# Changing a minibinder against single-stranded DNA-binding protein

The target is single-stranded DNA-binding protein from Alphaproteobacteria.

Target sequence: MALFGTVNKVILIGNLGKDPEVRTTQDGKKIVTFPIATSENWKDKQSGERKEKTEWHRITIFNDGLAEIAEQHVKKGSKVFVSGELRTSKWGEAGAEKYSTDVVLQGYRAELTILDNKSGSGSMSDRTKTEAIPSEKSADLPEKDFKLDDDIPF

Starting binder sequence: GKSMTFEEFIEYFLDAADRLIKRFFRKHQDEGGSFALVENFSVNNVEEFRREVKKALERITFANEKLKEIMKKDLLELLDEVEEEYLKRASS

Co-folded model of the target and the binder:
């Protein structure tokens, strides 16, 4: 009997809490990192009021094509579809190690799709195009749904 | 025919699930809705994989309970179809 089926799979749909951070390695590869939020809502039986629980997910993109797309087109408040893998990293000094868990977009099965429909141009790929500035006066921005950087736990 | 390895069966299902979930979200356009499926497990056969998928579907974060049940049904139907094809190829 052989052990063959391993599943490491993360699928998320959520909104960015802040603009992506971009780092460039010495060999010129880009690494892009950003947090996205997912939310669960329910009615508290005791109080009768609506409750909300927000979960934050750190996304790290090693895939060169997706990193470029994220750098160019993804920003605070963008709604995205992400498919990737869990990766837990350990760092810090012995006896005081810290652990962080990322959703890593690496390899050909990784996916990043921008779900915002307020793009200003349709001449580029619909997965890679984001609106630079909306021309409408509509302030239907999700900014108040996202806490600024001080609520992001990483 | 051509045969399909167990790993290929898993990957095929997961790729198809990505597309189904993305299409489902676009179709139903739940405003303010989000989605999270986070799974890391090992299995040795189709029956174990089916059990793990069923458990994962109960853990989906999705705001609309009615739409959550529809998505679960669609994903299980997808699994049934992929499973049938895999088992057919393994038995031939």
């Amino acid at each position: 009997m052989a052990l063959f089926g391993t599943v490491n799979k993360v699928i998320l749909i959520g909104n960015l809490g802040k603009d992506p951070e971009v780092r460039t390695t010495q060999d010129g590869k880009k690494i892009v990192t950003f947090p996205i939020a997912t939310s669960e809502n329910w009615k508290d039986k005791q109080s009768g009021e609506r409750k909300e629980k927000t979960e934050w997910h750190r996304i790290t993109i090693f895939n060169d094509g997706l990193a470029e797309i994220a750098e160019q087109h993804v920003k605070k408040g963008s709604k995205v579809f992400v498919s990737g893998e869990l990766r837990t990293s350990k760092w810090g000094e012995a006896g005081a190690e810290k652990y962080s868990t990322d959703v890593v977009l690496q390899g050909y099965r990784a996916e990043l799709t921008i779900l915002d429909n307020k793009s200003g141009s349709g001449s580029m790929s619909d997965r890679t195009k984001t609106e630079a500035i909306p021309s409408e006066k509509s302030a239907d921005l999700p900014e108040k749904d996202f806490k600024l950087d001080d609520d992001i736990p990483f | 025919g051509k045969s399909m390895t167990f790993e290929e069966f898993i990957e095929y299902f997961l790729d198809a699930a990505d597309r189904l979930i993305k299409r489902f979200f676009r179709k139903h356009q739940d405003e303010g809705g989000s989605f999270a499926l986070v799974e890391n497990f090992s299995v040795n056969n189709v029956e174990e994989f089916r059990r793990e998928v069923k458990k994962a579907l109960e853990r989906i974060t999705f705001a609309n309970e009615k739409l959550k049940e529809i998505m679960k049904k669609d994903l299980l139907e997808l699994l049934d179809e992929v499973e049938e094809e895999y088992l057919k190829r393994a038995s031939s």

All structures and binding outcomes described here are computed predictions, not measurements.

## Design 1: Ser34Ala and Phe49Asp

The starting binder is the first incumbent, the best design so far. Its loop residue Ser34 rests against target Thr38 and hydrogen-bonds to the backbone of target Ser39, while Phe49, in its second helix, lies against target Val7.

With both replaced, the design comes out far behind in the prediction. Ala34 only grazes target Ile11 and Leu12, Asp49 finds no lasting partner, and the binder shifts, losing the backbone hydrogen bond from its Phe35 to target Ile13. Removing a hydroxyl anchor and putting a charge beside a hydrophobic residue could each be responsible.

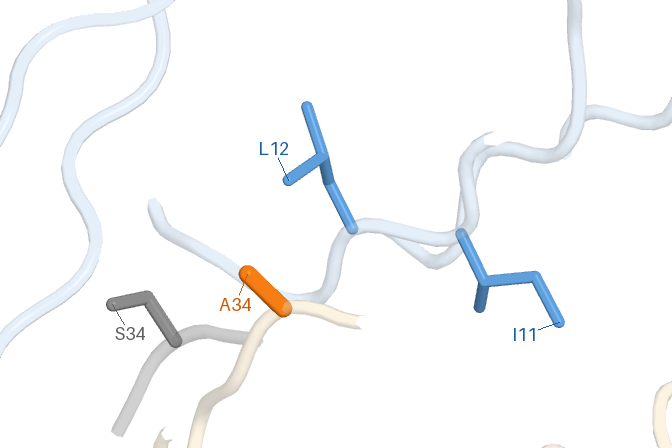
Ser34Ala near target Ile11 and Leu12, with the old binder overlaid on the new pose, the old side chain gray, the new one orange and target residues blue. The close-ups each come from a single predicted structure, whose polar contacts are dashed; some don't hold up in repeat predictions, and the text doesn't count them.

## Design 2: Arg26Lys and Val43Ile

Arg26, in the binder's first helix, only brushes target Thr113 and Leu115. Val43, in its strand, nestles against target Gly5 and shares a backbone hydrogen bond with it.

The pair is predicted to weaken binding and is dropped. Lys26 reaches target Leu115 and Ile43 keeps the backbone bond, but neither Ile43 nor the binder's Ile10 now sits against target Gly5. That looser fit may matter, though it cannot be pinned on either change.

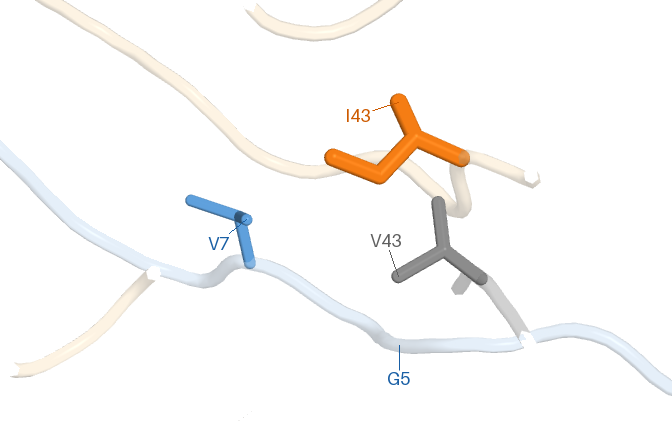
Val43Ile beside target Gly5 and Val7.

## Design 3: Lys22Ile and Glu39Asp

Binder Lys22, in the first helix, lies across target Phe81 and Thr113 and forms a salt bridge with target Glu111. Glu39, in the strand, bonds backbone to backbone with target Lys9.

Predicted binding is about unchanged, so the incumbent stays. Ile22 touches the same target residues, and binder Arg19 takes over the salt bridge, which may offset the lost lysine. Asp39 keeps the backbone bond, which needs no particular side chain.

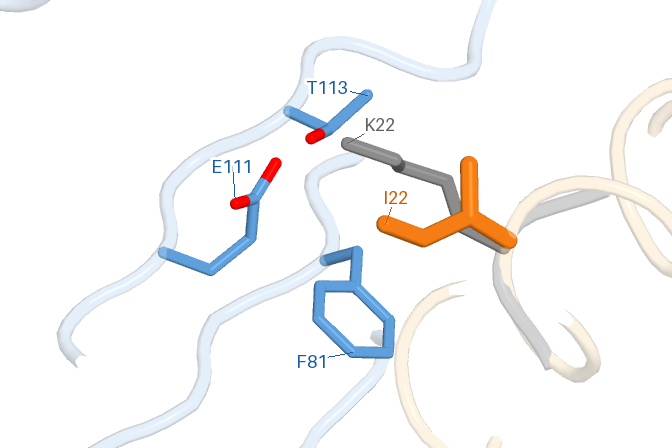
Lys22Ile with target Phe81, Glu111 and Thr113, the old binder overlaid on the new pose.

## Design 4: Phe35Met and Val43Ile

The binder's strand residue Phe35 covers target Ile11 and Ile13 and pairs with the backbone of the latter. Val43 sits against target Gly5.

This design comes out level with the incumbent in the prediction and is not kept. Met35 retains the backbone bond and the Ile11 contact, while Ile43 this time stays against Gly5. Isoleucine is evidently tolerable here, suggesting that the setback in design 2 involves Arg26Lys or that particular combination.

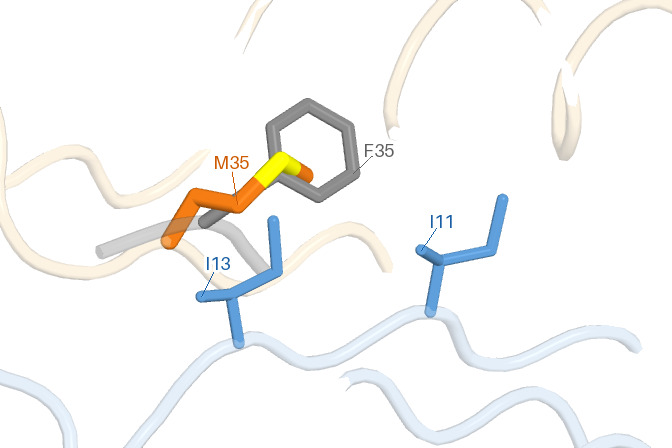
Phe35Met next to target Ile11 and Ile13.

## Design 5: Phe6Leu and Ser34Leu

Phe6, early in the binder's first helix, leans on target Phe4 and Gly5. Ser34 supplies the hydrogen bond to the backbone of target Ser39.

These changes are predicted to weaken binding, and the incumbent stands. Leu6 reaches Gly5 but not Phe4, and Leu34, unable to make the side-chain hydrogen bond, merely skims target Ile13 and Thr38. Both designs lacking a hydroxyl at 34 have fallen behind, which hints at its value, although each carries a second change.

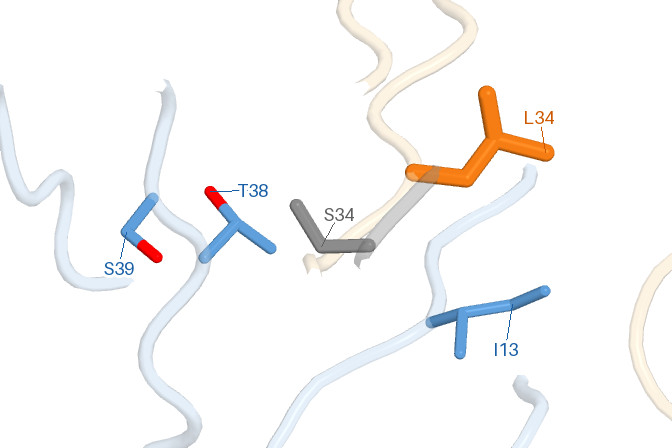
Ser34Leu near target Ile13, Thr38 and Ser39.

## Design 6: Asp18Val and Ala63Glu

Asp18, in the binder's first helix, forms a salt bridge with target Lys9 and a hydrogen bond with target Ser83, but also sits close to the negative charge of target Glu111. The binder's loop residue Ala63 has no regular contact with the target.

The design comes out ahead in the prediction and becomes the incumbent, carrying both changes forward. Val18 fits against target Lys9, Ile11 and Phe81, while Glu63 just brushes target Asn41. Relief of the repulsion from Glu111 is a plausible reason, though neither change is tested alone. A salt bridge need not pay if the same charge faces a repelling neighbor.

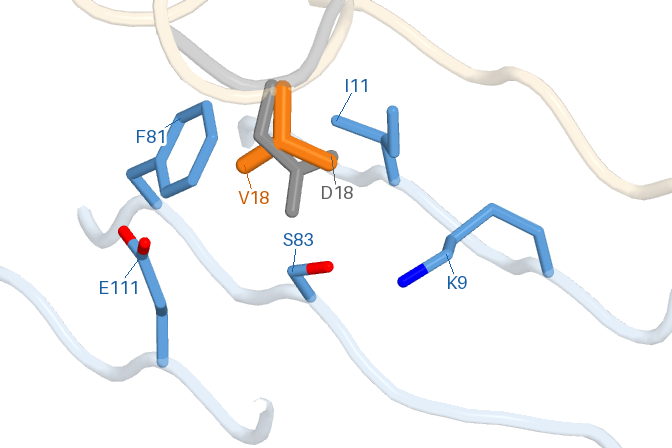
Asp18Val among target Lys9, Ile11, Phe81, Ser83 and Glu111.

## Design 7: Val38Ala and Phe49Met

Val38, in the binder's strand, touches target Val10 and Leu86, and Phe49 meets target Val7.

The prediction shows no real difference, and the incumbent remains. Ala38 and Met49 keep those same partners. Set beside the aspartate of design 1, methionine suggests that position 49 may need hydrophobic character more than an aromatic ring.

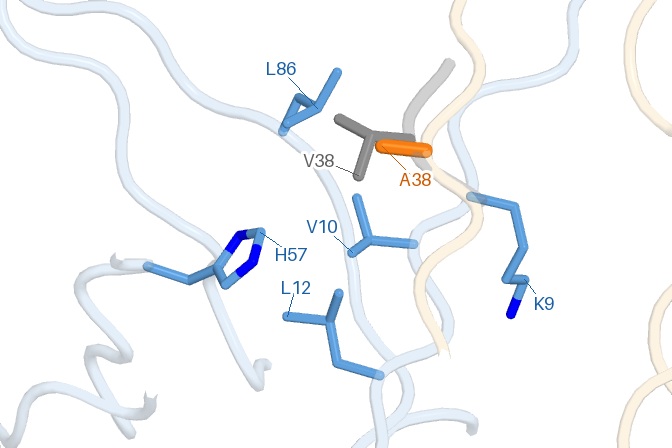
Val38Ala with target Lys9, Val10, Leu12, His57 and Leu86.

## Design 8: Ser34Thr and Glu39Met

Binder Ser34 still touches target Thr38 and bonds to the backbone of target Ser39. Glu39 engages target Lys9 through the backbone alone.

Together the changes are predicted to strengthen binding, and both pass into the new incumbent. Thr34 preserves the hydrogen bond and adds contact with target Gly14. Met39 keeps the strand pairing and lays its side chain along target Lys9, whose long hydrocarbon stem can accommodate a nonpolar neighbor. Extra packing without loss of these hydrogen bonds may explain the gain, but the credit cannot be divided.

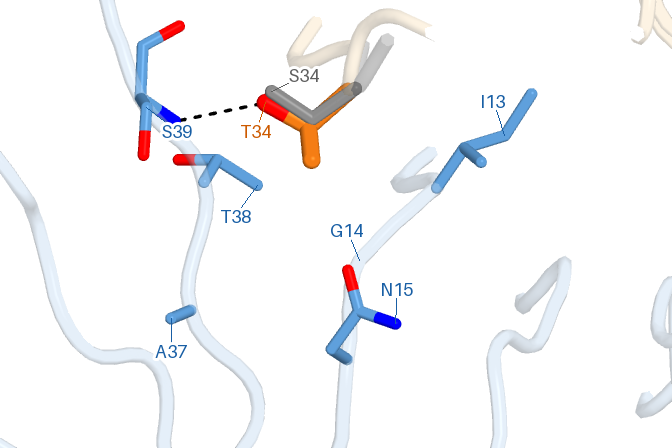
Ser34Thr beside target Ile13, Gly14, Asn15, Ala37, Thr38 and Ser39.

## Design 9: Gln29Glu and Lys88Arg

In the incumbent, loop residue Gln29 hydrogen-bonds to target Asn117. Lys88, in the binder's third helix, makes no consistent target contact.

The design comes out neither ahead nor behind in the prediction, so it is set aside. Neither new residue holds on to the target, implying that the bond to Asn117 contributes little.

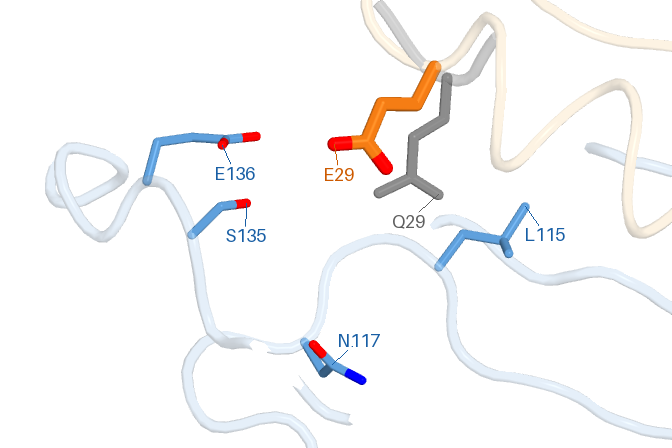
Gln29Glu with target Leu115, Asn117, Ser135 and Glu136.

## Design 10: Thr34Ser and Met39Leu

Binder Thr34 contacts target Gly14, Thr38 and the Ser39 backbone, while Met39 runs alongside target Lys9.

Predicted binding holds about steady, and the incumbent is retained. Ser34 gives up Gly14 and Leu39 gives up side-chain contact with Lys9, yet both keep their hydrogen bonds. The packing added in design 8 therefore seems dispensable, and the contacts do not fully explain that earlier gain.

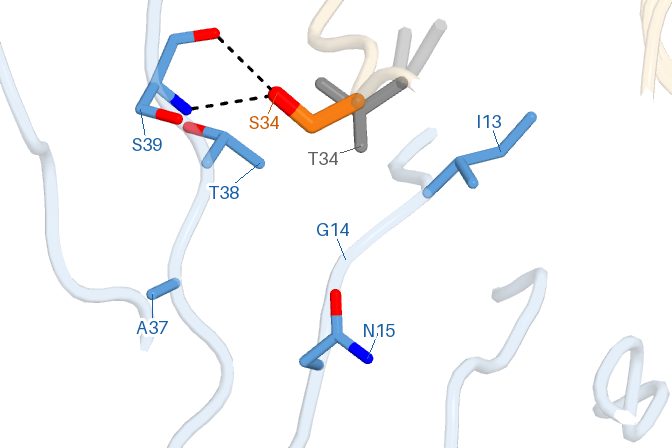
Thr34Ser near target Ile13, Gly14, Asn15, Ala37, Thr38 and Ser39.

## Design 11: Thr34Ser and Val43Ala

The binder's Thr34, which touches target Gly14 and Thr38, again becomes serine. Val43, lying against target Gly5, becomes alanine.

The result is a tie in the prediction, leaving the incumbent in place. Ser34 still bonds to the target Ser39 backbone, and Ala43 keeps its backbone bond to Gly5 without the side-chain contact. At both positions the hydrogen bond appears to matter more than bulk.

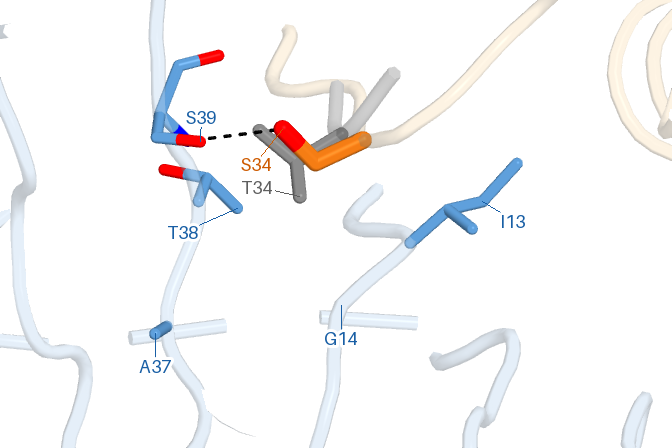
Thr34Ser with target Ile13, Gly14, Ala37, Thr38 and Ser39, the old binder overlaid on the new pose.

## Design 12: Phe35Met and Glu63Gln

Binder Phe35 spans target Ile11 and Ile13, whereas Glu63 only grazes target Asn41.

This pair is predicted to leave binding much as it is and is not adopted. Met35 again keeps the Ile11 contact and the backbone bond to Ile13. Gln63 settles against target Ser39 and makes backbone hydrogen bonds to it and Asn41. These additions bring no net benefit, and the negative charge at 63 appears unnecessary.

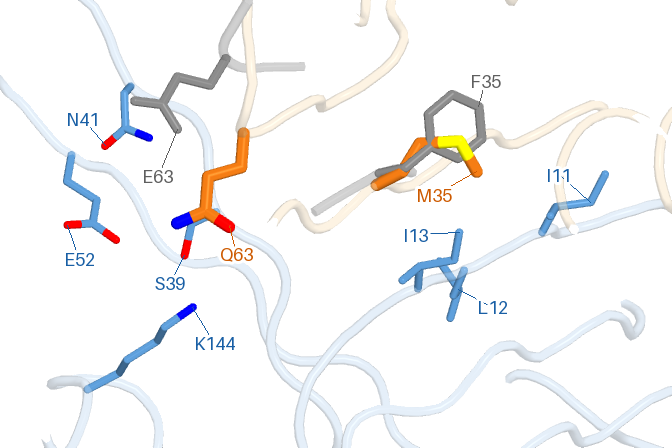
Phe35Met and Glu63Gln with target Ile11, Leu12, Ile13, Ser39, Asn41, Glu52 and Lys144.

## Design 13: Ala36Arg and Met39His

Both changes fall in the binder's strand, where Ala36 sits against target Thr38 and Met39 against target Lys9.

They are predicted to weaken binding greatly, and the incumbent stays. Arg36 reaches target Leu12, Thr38 and His57, and His39 touches target Val7 and Lys9, but binder Phe49 loses its hold on Val7. A long charged side chain may crowd the space at 36, or the histidine ring may displace Phe49. Either way, touching more of the target does not guarantee a better fit.

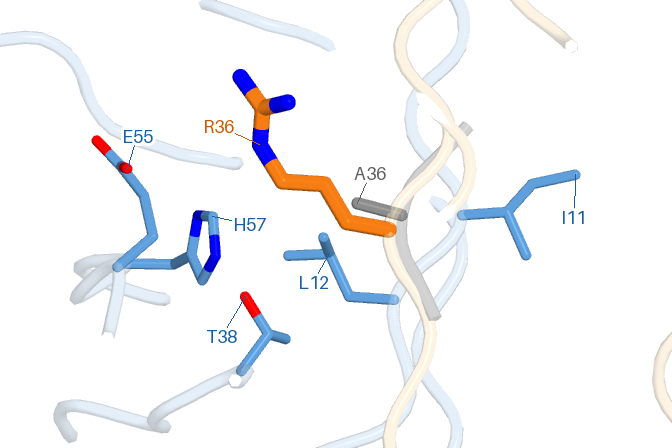
Ala36Arg among target Ile11, Leu12, Thr38, Glu55 and His57.

## Design 14: Glu11Gln and Phe25Leu

In the binder's first helix, Glu11 forms a salt bridge with target Arg109, and Phe25 rests on target Ile13.

The design comes out even in the prediction and is not carried forward. Gln11 stays against Arg109 without the charge pairing, and Leu25 still meets Ile13. Binder Asp15 also pairs with Arg109, which may make the charge at 11 expendable.

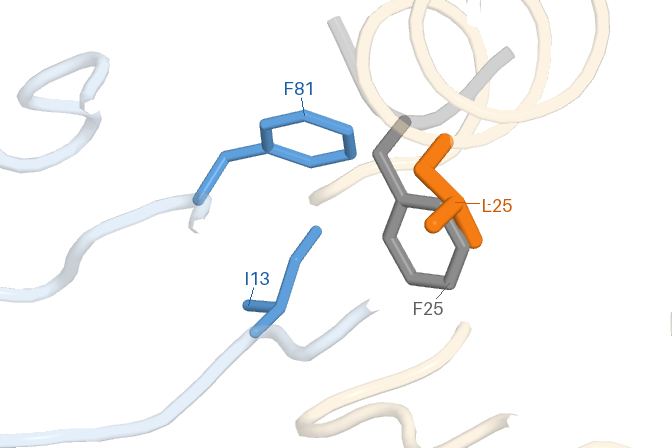
Phe25Leu beside target Ile13 and Phe81.

## Design 15: Ile10Tyr and Ala36Ser

Ile10, in the binder's first helix, touches target Gly5 and Val7. Ala36 abuts target Thr38.

Little changes in predicted binding, so the incumbent holds. Tyr10 keeps both partners, suggesting room for a ring, while Ser36 lightly brushes target Ile11, Leu12 and Thr38. Serine's acceptance fits a preference for small residues at 36, without proving arginine responsible in design 13.

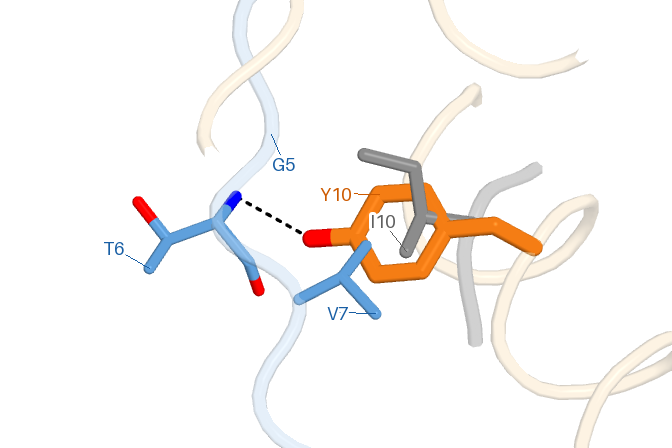
Ile10Tyr with target Gly5, Thr6 and Val7.

## Design 16: Ile10Leu and Val18Asn

Binder Ile10 lies against target Gly5 and Val7, and Val18 now sits against target Ile11 and Phe81.

This design matches the incumbent in the prediction and does not replace it. Leu10 keeps the same contacts. Asn18 touches Phe81 and hydrogen-bonds to target Lys9, Ser83 and Glu111. Since valine and asparagine fare alike, the likely lesson at 18 is to shed the negative charge, whether the replacement is hydrophobic or polar.

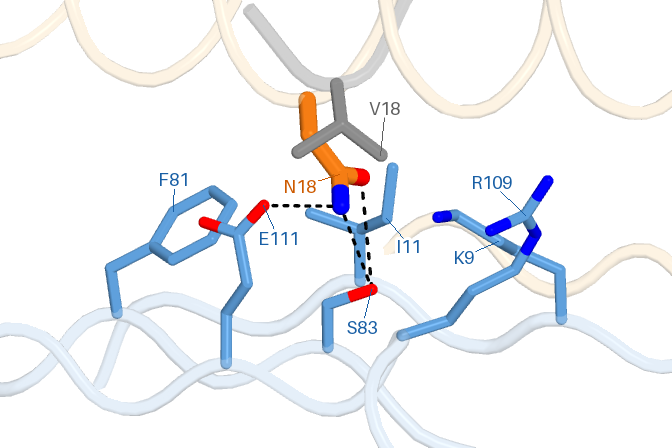
Val18Asn among target Lys9, Ile11, Phe81, Ser83, Arg109 and Glu111.

## The resulting binder and what the target favors

The best overall is design 8, which carries Asp18Val, Ser34Thr, Glu39Met and Ala63Glu. It comes out far ahead of the starting binder in the prediction, with a confidently modelled interface.

Final binder sequence: GKSMTFEEFIEYFLDAAVRLIKRFFRKHQDEGGTFALVMNFSVNNVEEFRREVKKALERITFENEKLKEIMKKDLLELLDEVEEEYLKRASS

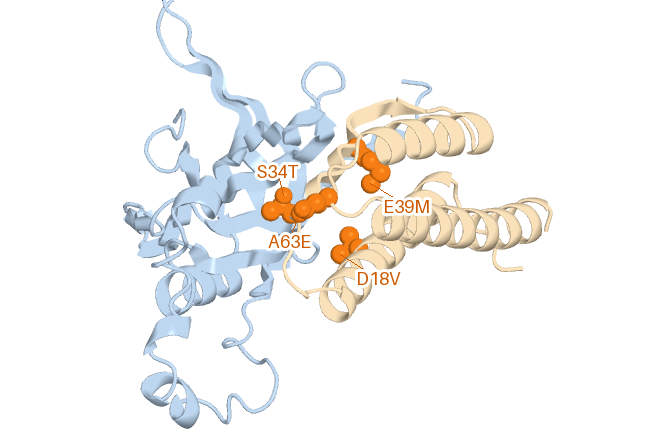
The final complex, with the target pale blue, the binder pale orange and side chains that differ from the start shown as orange spheres.

The predictions favor a binder strand that pairs with the target's own, with binder positions 35, 37, 39, 41 and 43 making backbone bonds to target Ile13, Ile11, Lys9, Val7 and Gly5. Side chains here have some freedom: phenylalanine or methionine at 35, valine or alanine at 38, methionine or leucine at 39, and valine, alanine or possibly isoleucine at 43. Just before the strand, serine or threonine at 34 reaches the backbone of target Ser39, and alanine or serine suits 36.

Alongside, the modelled interface uses largely hydrophobic side chains at binder positions 6, 10, 14, 21, 25 and 49 to cover target Phe4, Gly5, Val7, Ile11 and Ile13. A neutral residue is favored at 18, near target Glu111. The salt bridges from binder positions 11 and 22 each appear replaceable.

Because changes come in pairs, the cautions are inferences. The predictions lean against aspartate at binder position 18 or 49, against losing the hydroxyl at 34, and against the combinations Arg26Lys with Val43Ile, Phe6Leu with Ser34Leu, and especially Ala36Arg with Met39His.